Scientist: The target is a cold-shock protein from Alteromonadales: MKEEKLMQKKTGIVKWFNAQRGYGFIVSESVDEDIILHHSEIQMDGYRKLNPGDKVTFELDETRKEGISALNVVKI

The starting antibody Fv, numbered sequentially along each chain, is: VH: QVQLQQSGPELVRPGVSVKISCKGSGHSFTDSDMHWVRQSHVKSLEWIGVIEIKFGLTNYNQRFKGKATMTVDKSSSTAYLELARLTSEDSAIYYCSRLEDEGDFLRLYWGQGTTLTVSS VL: DIMLTQSPLSLPVSLGDQASISCRSSQGFLDDDDELLVEWYLQKPGQSPKLLIYKTSNRLSGVPDRFSGSGSGTDFILKISRVEAEDLGVYYCFQLFNTRLTFGGGTKLEIK

The predicted pose of the binder on its target:
Amino acid sequence: MKEEKLMQKKTGIVKWFNAQRGYGFIVSESVDEDIILHHSEIQMDGYRKLNPGDKVTFELDETRKEGISALNVVKI
Amino acid sequence: QVQLQQSGPELVRPGVSVKISCKGSGHSFTDSDMHWVRQSHVKSLEWIGVIEIKFGLTNYNQRFKGKATMTVDKSSSTAYLELARLTSEDSAIYYCSRLEDEGDFLRLYWGQGTTLTVSS
Amino acid sequence: DIMLTQSPLSLPVSLGDQASISCRSSQGFLDDDDELLVEWYLQKPGQSPKLLIYKTSNRLSGVPDRFSGSGSGTDFILKISRVEAEDLGVYYCFQLFNTRLTFGGGTKLEIK
């Protein structure tokens, strides 16, 4: 029987986000690497953007060869 | 000195596929985003999609999902747009447009265009 | 999706006239401190679009000072204080947000 693993929510701070390119990075104490922040994962209505210093919760996606990315990003 | 060289004009019959190339020059190809845009006499500019080259992040205009496929060969600094199951409605000029960080703004640099004619 | 609506679609002028082209976005940011930024392009026949104005109001180096851009919120205007023959063509407003390029429908500046 496969165990269903719940994705653990992590917290971090937006390092930067470029609203035109639709991506940026999150830094988190629990992860050494900068974490890719893509606009499609930002959970908000309307224009999806975040600002440097914004606090967020997210889940890690470590399956990309190009780097670690964030899923289900919520501003707090 | 950002320069984009697109492949030459294509004249094809309906139902086939075509692959348009866009070769970049200059530094930092992998740091840029490549947009694809088409322009016809009937419709003005239509955005097809974008591929962010370093991380492979794509976004397609919904109208072109299943029609268009964007790829990149990093080693040759060449982006590709493949268009499937062509119809006469796909006749247009296709542009690649490379988004570069100029410091104080992001600037689009445009290829010369590739004319695609789909006729029976 | 965001739409950019340009007006007028055709703008016939005499040389030396002032021209004014409007671009309106269907959406704005919720925060008053955030700005939508547009670019203005001129496309002449057989050419790719050429940038004139970036970040709503900044002229690209080499663009004559008879071109000016302005606007805020969802409303943007390109003005040409004295139209010259080299200014004829189709003007587009562009917006780049969340990877997506959005284009106005174009305004053809032509001799009446």

Colleague: All structures and outcomes here are computed predictions, not measurements.

Scientist: If we swap in light-chain G28I, does the binder hold on any differently?

Colleague: Yes, it is predicted to hold on better and becomes the running best. In CDR-L1, Gly28 only grazes target Tyr47, whereas Ile28 makes a backbone hydrogen bond to it. Replacing flexible glycine may steady the loop, although light-chain Asp34 loses its salt bridge to target Lys49.

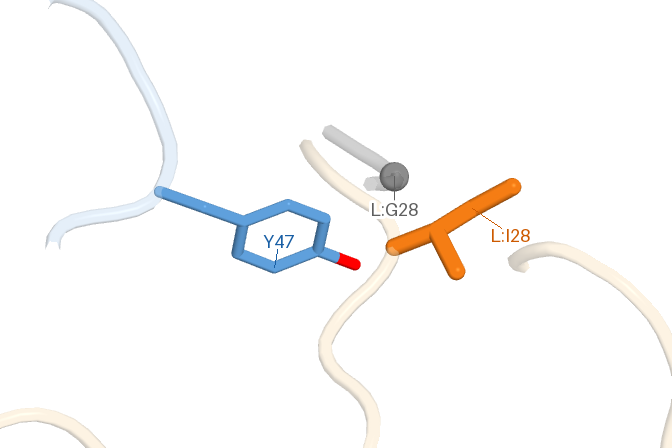
Light-chain G28I beside target Tyr47, with the old residue gray, the new one orange and the target blue. Dashes in these pictures mark polar contacts in a single prediction; a bond that most other predictions lack is treated as absent in the text.

Scientist: Light-chain I28Q: good idea or bad idea for binding?

Colleague: Neither, really. Predicted binding holds steady, so Ile28 stays. Glutamine gives up the hydrogen bond to target Tyr47, which suggests that bond alone doesn't explain the previous gain.

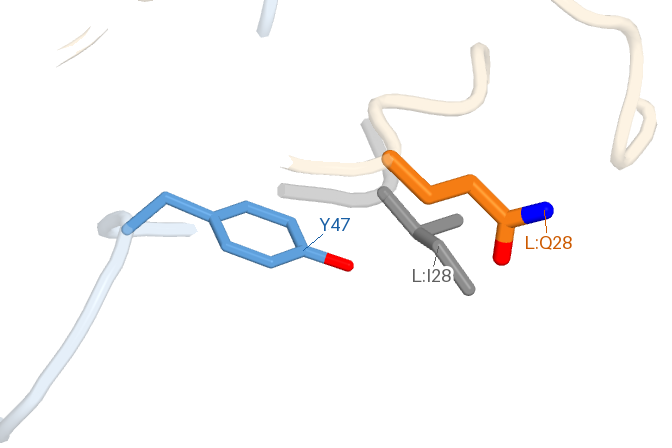
Light-chain I28Q beside target Tyr47.

Scientist: Light-chain D32M: keep or toss?

Colleague: Toss; modelled binding worsens. Asp32 in CDR-L1 brushes target Phe17, Ala19 and Lys49, and methionine brushes only Lys49. Backbone hydrogen bonds from CDR-L3 to target Gln20 also disappear, so the cost may be indirect.

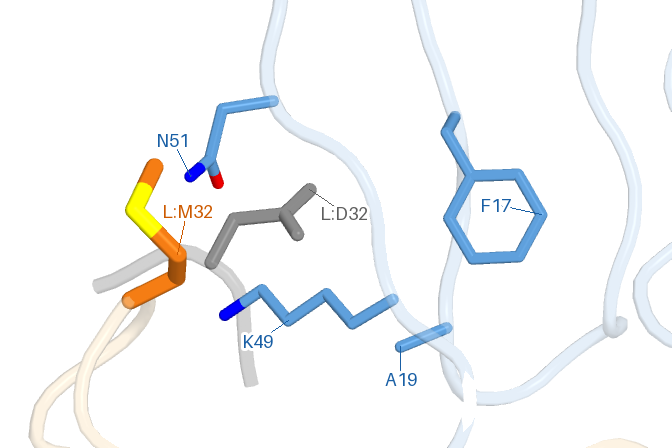
Light-chain D32M with target Phe17, Ala19 and Lys49.

Scientist: What do heavy-chain D31E and L106I together do to affinity?

Colleague: Nothing meaningful in the prediction, so neither carries forward. Glu31 in CDR-H1 keeps aspartate's backbone hydrogen bond to target Arg21, and Ile106 in CDR-H3 rests against target Gln20 and Arg21 as leucine does. Both swaps preserve the local chemistry.

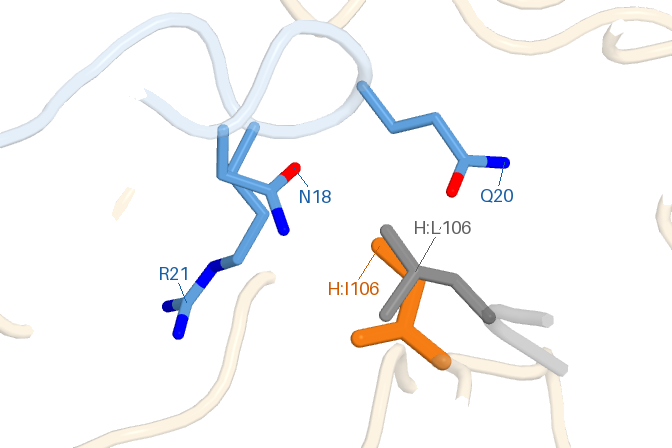
Heavy-chain L106I with target Asn18, Gln20 and Arg21.

Scientist: Does heavy-chain L99Q with light-chain N98G strengthen binding?

Colleague: No, predicted binding gets far weaker, and both are dropped. Light-chain Asn98 in CDR-L3 hydrogen-bonds to the backbone of target Ala19, Gln20 and Arg48 and leans on His39; glycine retains only glancing contact. Heavy-chain position 99 in CDR-H3 hardly reaches the target either way. That makes glycine the likelier cause, though this step doesn't separate them.

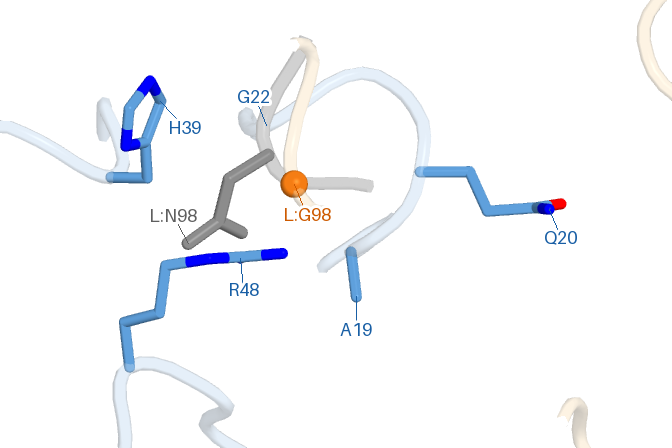
Light-chain N98G with target Ala19, Gln20, His39 and Arg48.

Scientist: With heavy-chain N59F and L106K, does the binder hold on any differently?

Colleague: Yes, its predicted hold loosens, so the running best stands. In CDR-H2, Phe59 meets target His38, where asparagine only skims His39. Lys106 keeps leucine's contact with target Arg21 but loses Gln20. A positive charge beside arginine may be unfavorable, but either swap could be responsible.

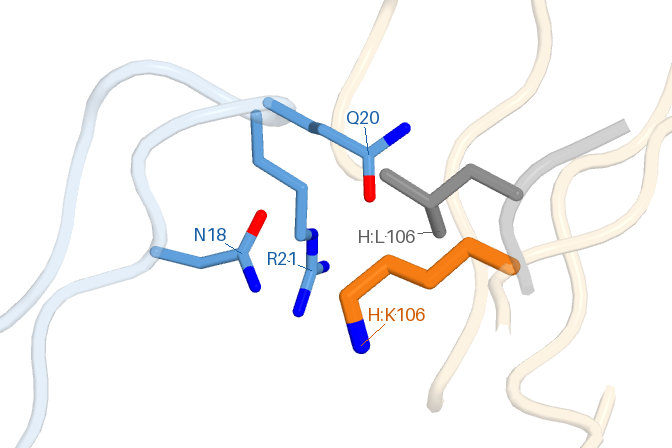
Heavy-chain L106K with target Asn18, Gln20 and Arg21.

Scientist: Heavy-chain L106I alone: good idea or bad?

Colleague: Bad idea; computed binding drops, and Leu106 stays. Isoleucine keeps target Gln20 but loses Arg21, perhaps because it branches closer to the backbone. That contact survives when heavy-chain D31E accompanies the swap, so the effect appears to depend on context.

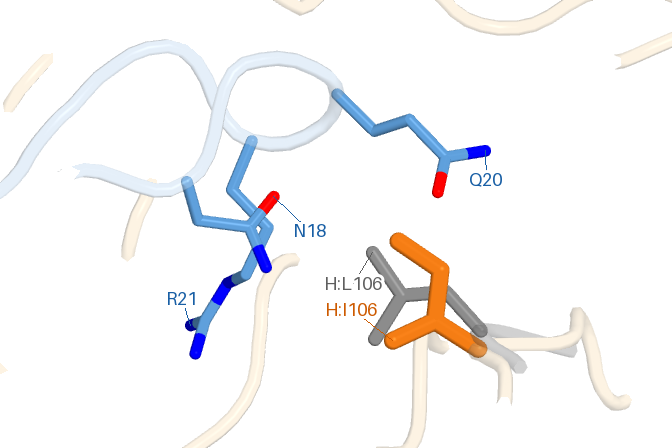
Heavy-chain L106I beside target Asn18, Gln20 and Arg21.

Scientist: Heavy-chain F55E: keep or toss, binding-wise?

Colleague: Toss; predicted binding worsens. Phe55 in CDR-H2 lies against target Tyr23, Phe25, Ile36 and Glu66, with a backbone hydrogen bond to Arg64. Glutamate retains only the Ile36 contact. This largely hydrophobic patch probably suits a ring better than a carboxylate, especially with an acidic residue at its edge.

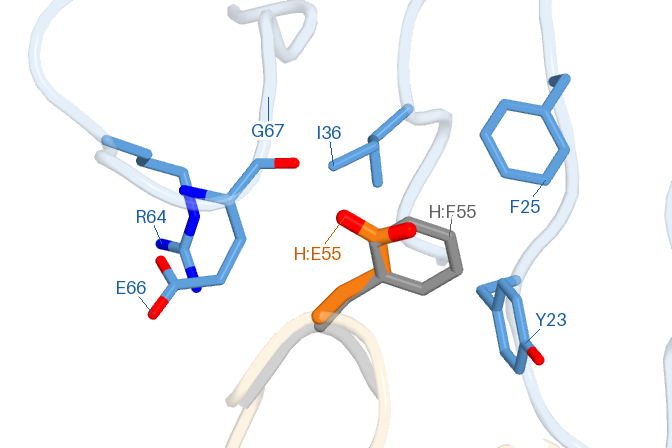
Heavy-chain F55E with target Tyr23, Phe25, Ile36, Arg64 and Glu66.

Scientist: What does light-chain T99S do to affinity?

Colleague: It raises predicted affinity, giving a new running best. Ser99 in CDR-L3 keeps threonine's backbone hydrogen bond with target Gln20 and adds a hydrogen bond to His39. Shedding the methyl group may let the hydroxyl turn toward the histidine.

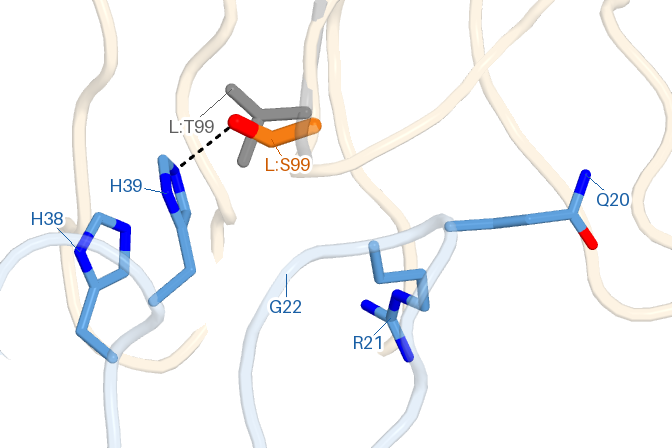
Light-chain T99S with target Gln20, Arg21 and His39.

Scientist: Does light-chain S99L strengthen binding?

Colleague: No, modelled binding gets much weaker, so Ser99 stays. Leucine keeps the backbone bond with target Gln20 and reaches Arg21, but has no hydroxyl to offer His39. Heavy-chain Phe55 also loses target Phe25 and Arg64, suggesting the extra bulk disturbs the wider fit.

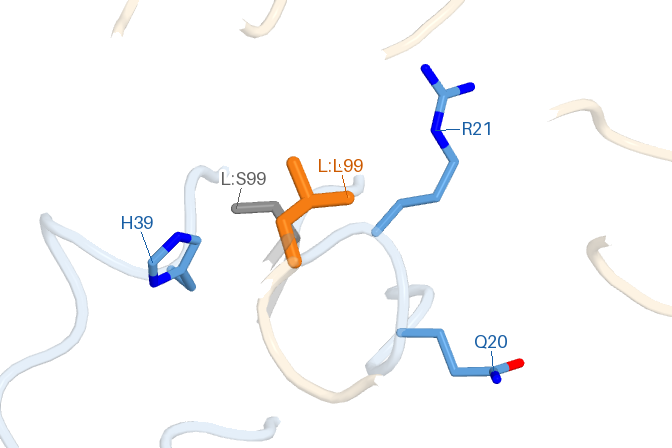
Light-chain S99L with target Gln20, Arg21 and His39.

Scientist: If we swap in light-chain F29M, does the hold change?

Colleague: Not really; it is predicted to be about the same, and Phe29 remains. Both side chains sit against target Tyr47 from CDR-L1, so this contact seems not to require an aromatic ring.

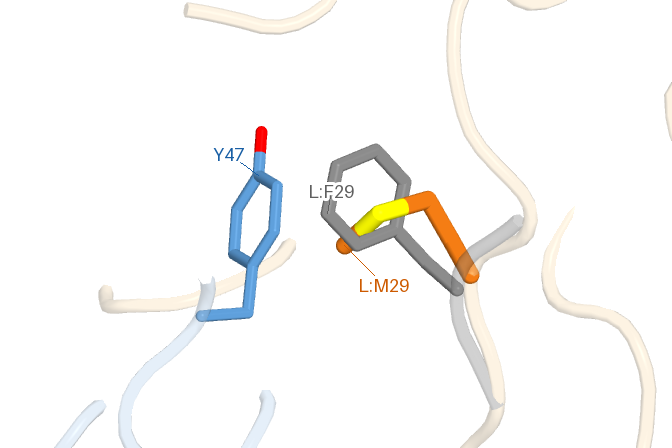
Light-chain F29M beside target Tyr47.

Scientist: Heavy-chain G56L with light-chain N98L: good idea or bad?

Colleague: Good idea; expected affinity rises, and both join the running best. In CDR-H2, Gly56 scarcely reaches target Arg64, while Leu56 settles against target Glu66. Light-chain Leu98 gives up several of asparagine's hydrogen bonds but keeps backbone bonds to target Ala19 and His39, and its packing extends beyond His39 to Phe17, Ala19 and Arg48. Broader nonpolar contact may outweigh the lost bonds, though neither swap can be credited alone.

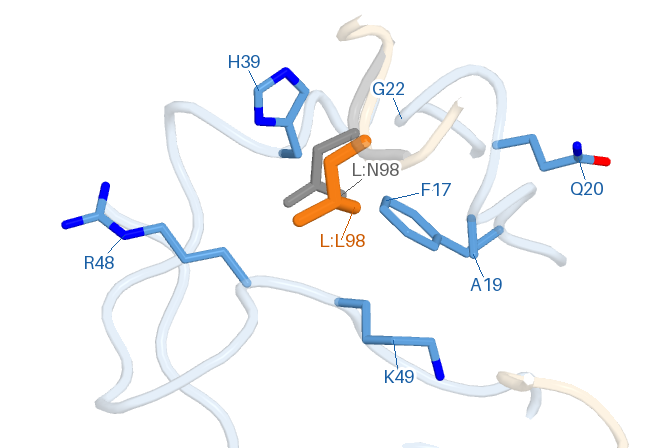
Light-chain N98L with target Phe17, Ala19, His39 and Arg48.

Scientist: Light-chain S99F: keep or toss?

Colleague: Toss; predicted binding worsens sharply. Like leucine, phenylalanine keeps the backbone bond with target Gln20 and presses on Arg21 but forfeits the hydrogen bond to His39. Neighboring light-chain Leu98 loses its bond to that histidine too. The site apparently favors something small and polar.

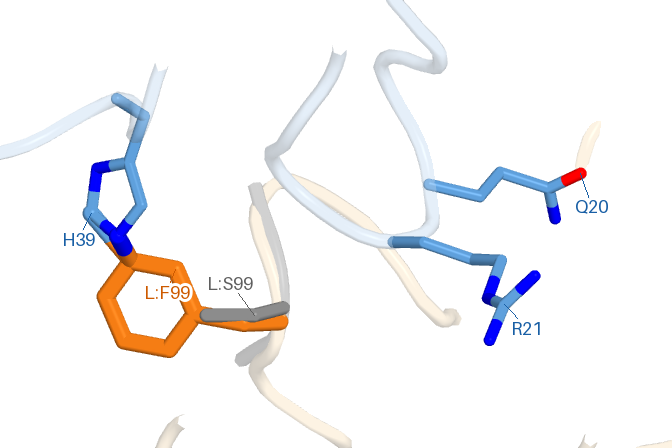
Light-chain S99F with target Gln20, Arg21 and His39.

Scientist: What do light-chain D34Y and L98E do to affinity?

Colleague: They lower it in the model, so both are discarded. Asp34 in CDR-L1 has regained its salt bridge to target Lys49 in the running best; tyrosine contacts target Tyr47 and Lys49 but cannot pair charges. Glu98 loses leucine's packing with target Phe17, Ala19 and Arg48. Either loss could explain the drop.

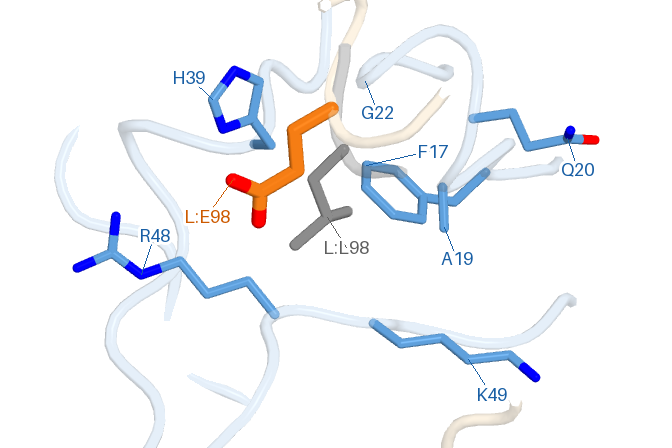
Light-chain L98E with target Phe17, Ala19, His39 and Arg48.

Scientist: Do heavy-chain L56W and light-chain L30F strengthen binding?

Colleague: No, computed binding stays about the same, and both leucines remain. Heavy-chain Trp56 still rests on target Glu66, and Phe30 in CDR-L1 still meets target Tyr47. The larger rings find no new partners.

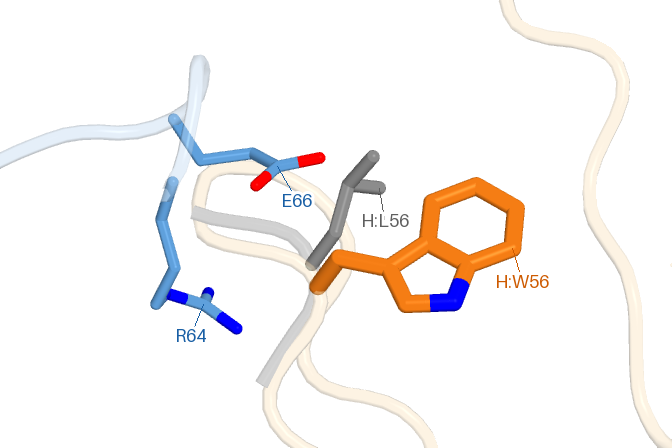
Heavy-chain L56W with target Arg64 and Glu66.

Scientist: Does the heavy-chain S32G variant hold on any differently?

Colleague: Not really, by the prediction, so Ser32 stays. Either residue sits in CDR-H1 at the fringe of target Arg21. Heavy-chain Asp31 loses its backbone bond to that arginine and light-chain Asp34 its salt bridge, so the contacts don't explain the unchanged outcome.

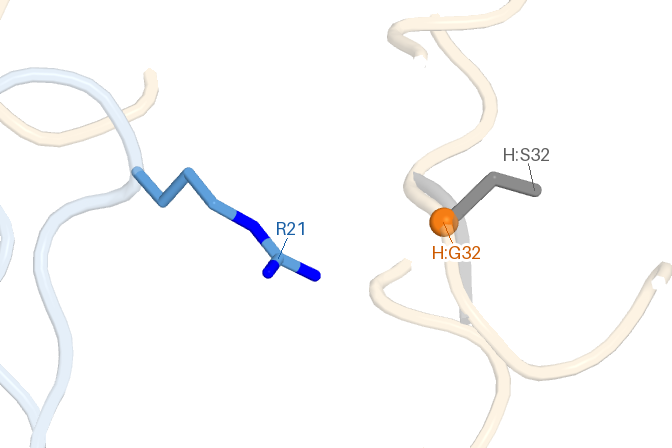
Heavy-chain S32G beside target Arg21.

Scientist: Light-chain I28L: good idea or bad?

Colleague: Neither; modelled binding holds steady, and Ile28 stays. In the running best it now only grazes target Tyr47, as does leucine, so their different shapes probably matter little.

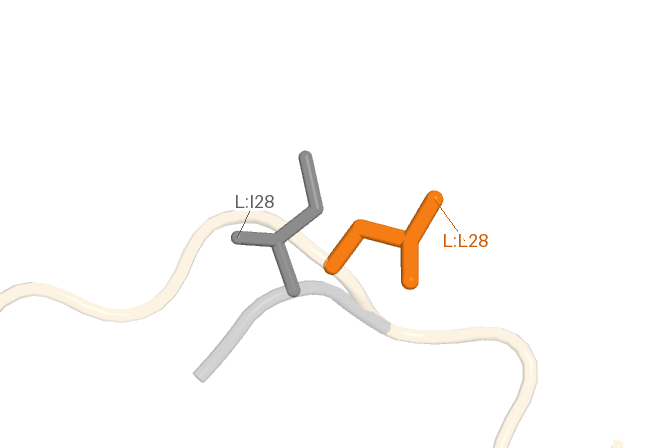
Light-chain I28L, with no target residue close enough to be drawn.

Scientist: Light-chain D34E and F97L: keep or toss?

Colleague: Either; predicted binding is essentially unaffected, so the running best stands. Glu34 preserves the negative charge and the salt bridge with target Lys49. Leu97 in CDR-L3 keeps phenylalanine's contact with target Tyr47 and adds Ala19, without evident benefit.

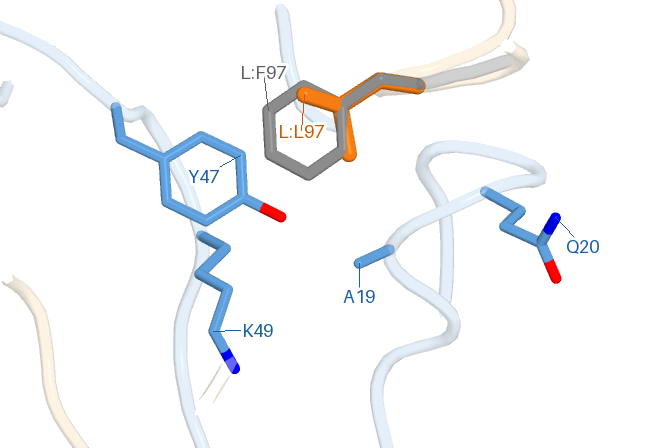
Light-chain F97L with target Ala19, Gln20, Tyr47 and Lys49.

Scientist: Which design is best overall?

Colleague: The one carrying heavy-chain G56L and light-chain G28I, N98L and T99S. It is predicted to bind far better than the start, with a confidently modelled interface.

Its sequence is: VH: QVQLQQSGPELVRPGVSVKISCKGSGHSFTDSDMHWVRQSHVKSLEWIGVIEIKFLLTNYNQRFKGKATMTVDKSSSTAYLELARLTSEDSAIYYCSRLEDEGDFLRLYWGQGTTLTVSS VL: DIMLTQSPLSLPVSLGDQASISCRSSQIFLDDDDELLVEWYLQKPGQSPKLLIYKTSNRLSGVPDRFSGSGSGTDFILKISRVEAEDLGVYYCFQLFLSRLTFGGGTKLEIK

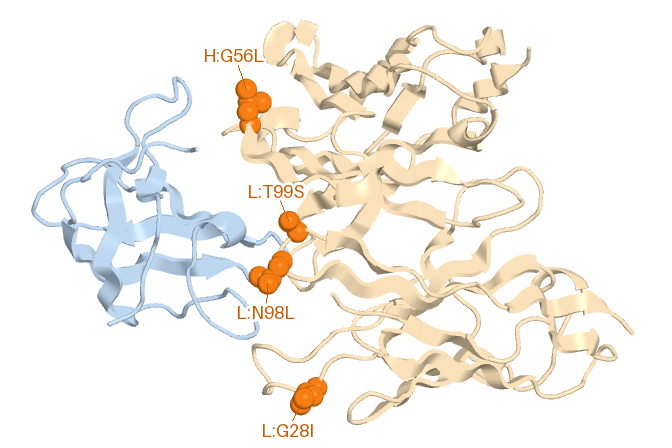
The final complex, with the target pale blue, the binder pale orange and side chains that differ from the start as orange spheres.

Scientist: So what does this target want from a binder?

Colleague: On the heavy chain, the predictions favor hydrophobic Phe55 and Leu57 over the patch formed by target Tyr23, Phe25 and Ile36, with heavy-chain Leu56 against target Glu66. Target Arg21 is held by salt bridges from heavy-chain Asp33 and Glu52, with Leu106 alongside.

On the light chain, they favor nonpolar Leu98 near target Phe17 and Ala19, a gain seen together with heavy-chain Leu56, and small Ser99 bonding to target His39. An acid at light-chain 34 complements target Lys49. Light-chain positions 29, 30 and 97 tolerate different hydrophobic side chains around target Tyr47, and light-chain 28 prefers isoleucine to glycine, with glutamine or leucine doing about as well.

They most strongly disfavor bulky hydrophobic residues at light-chain 99, and light-chain N98G paired with heavy-chain L99Q. They also argue against glutamate at heavy-chain 55, methionine at light-chain 32 and heavy-chain L106I alone. Charges at heavy-chain 106 or light-chain 98 look unfavorable too, though that evidence comes only from paired swaps.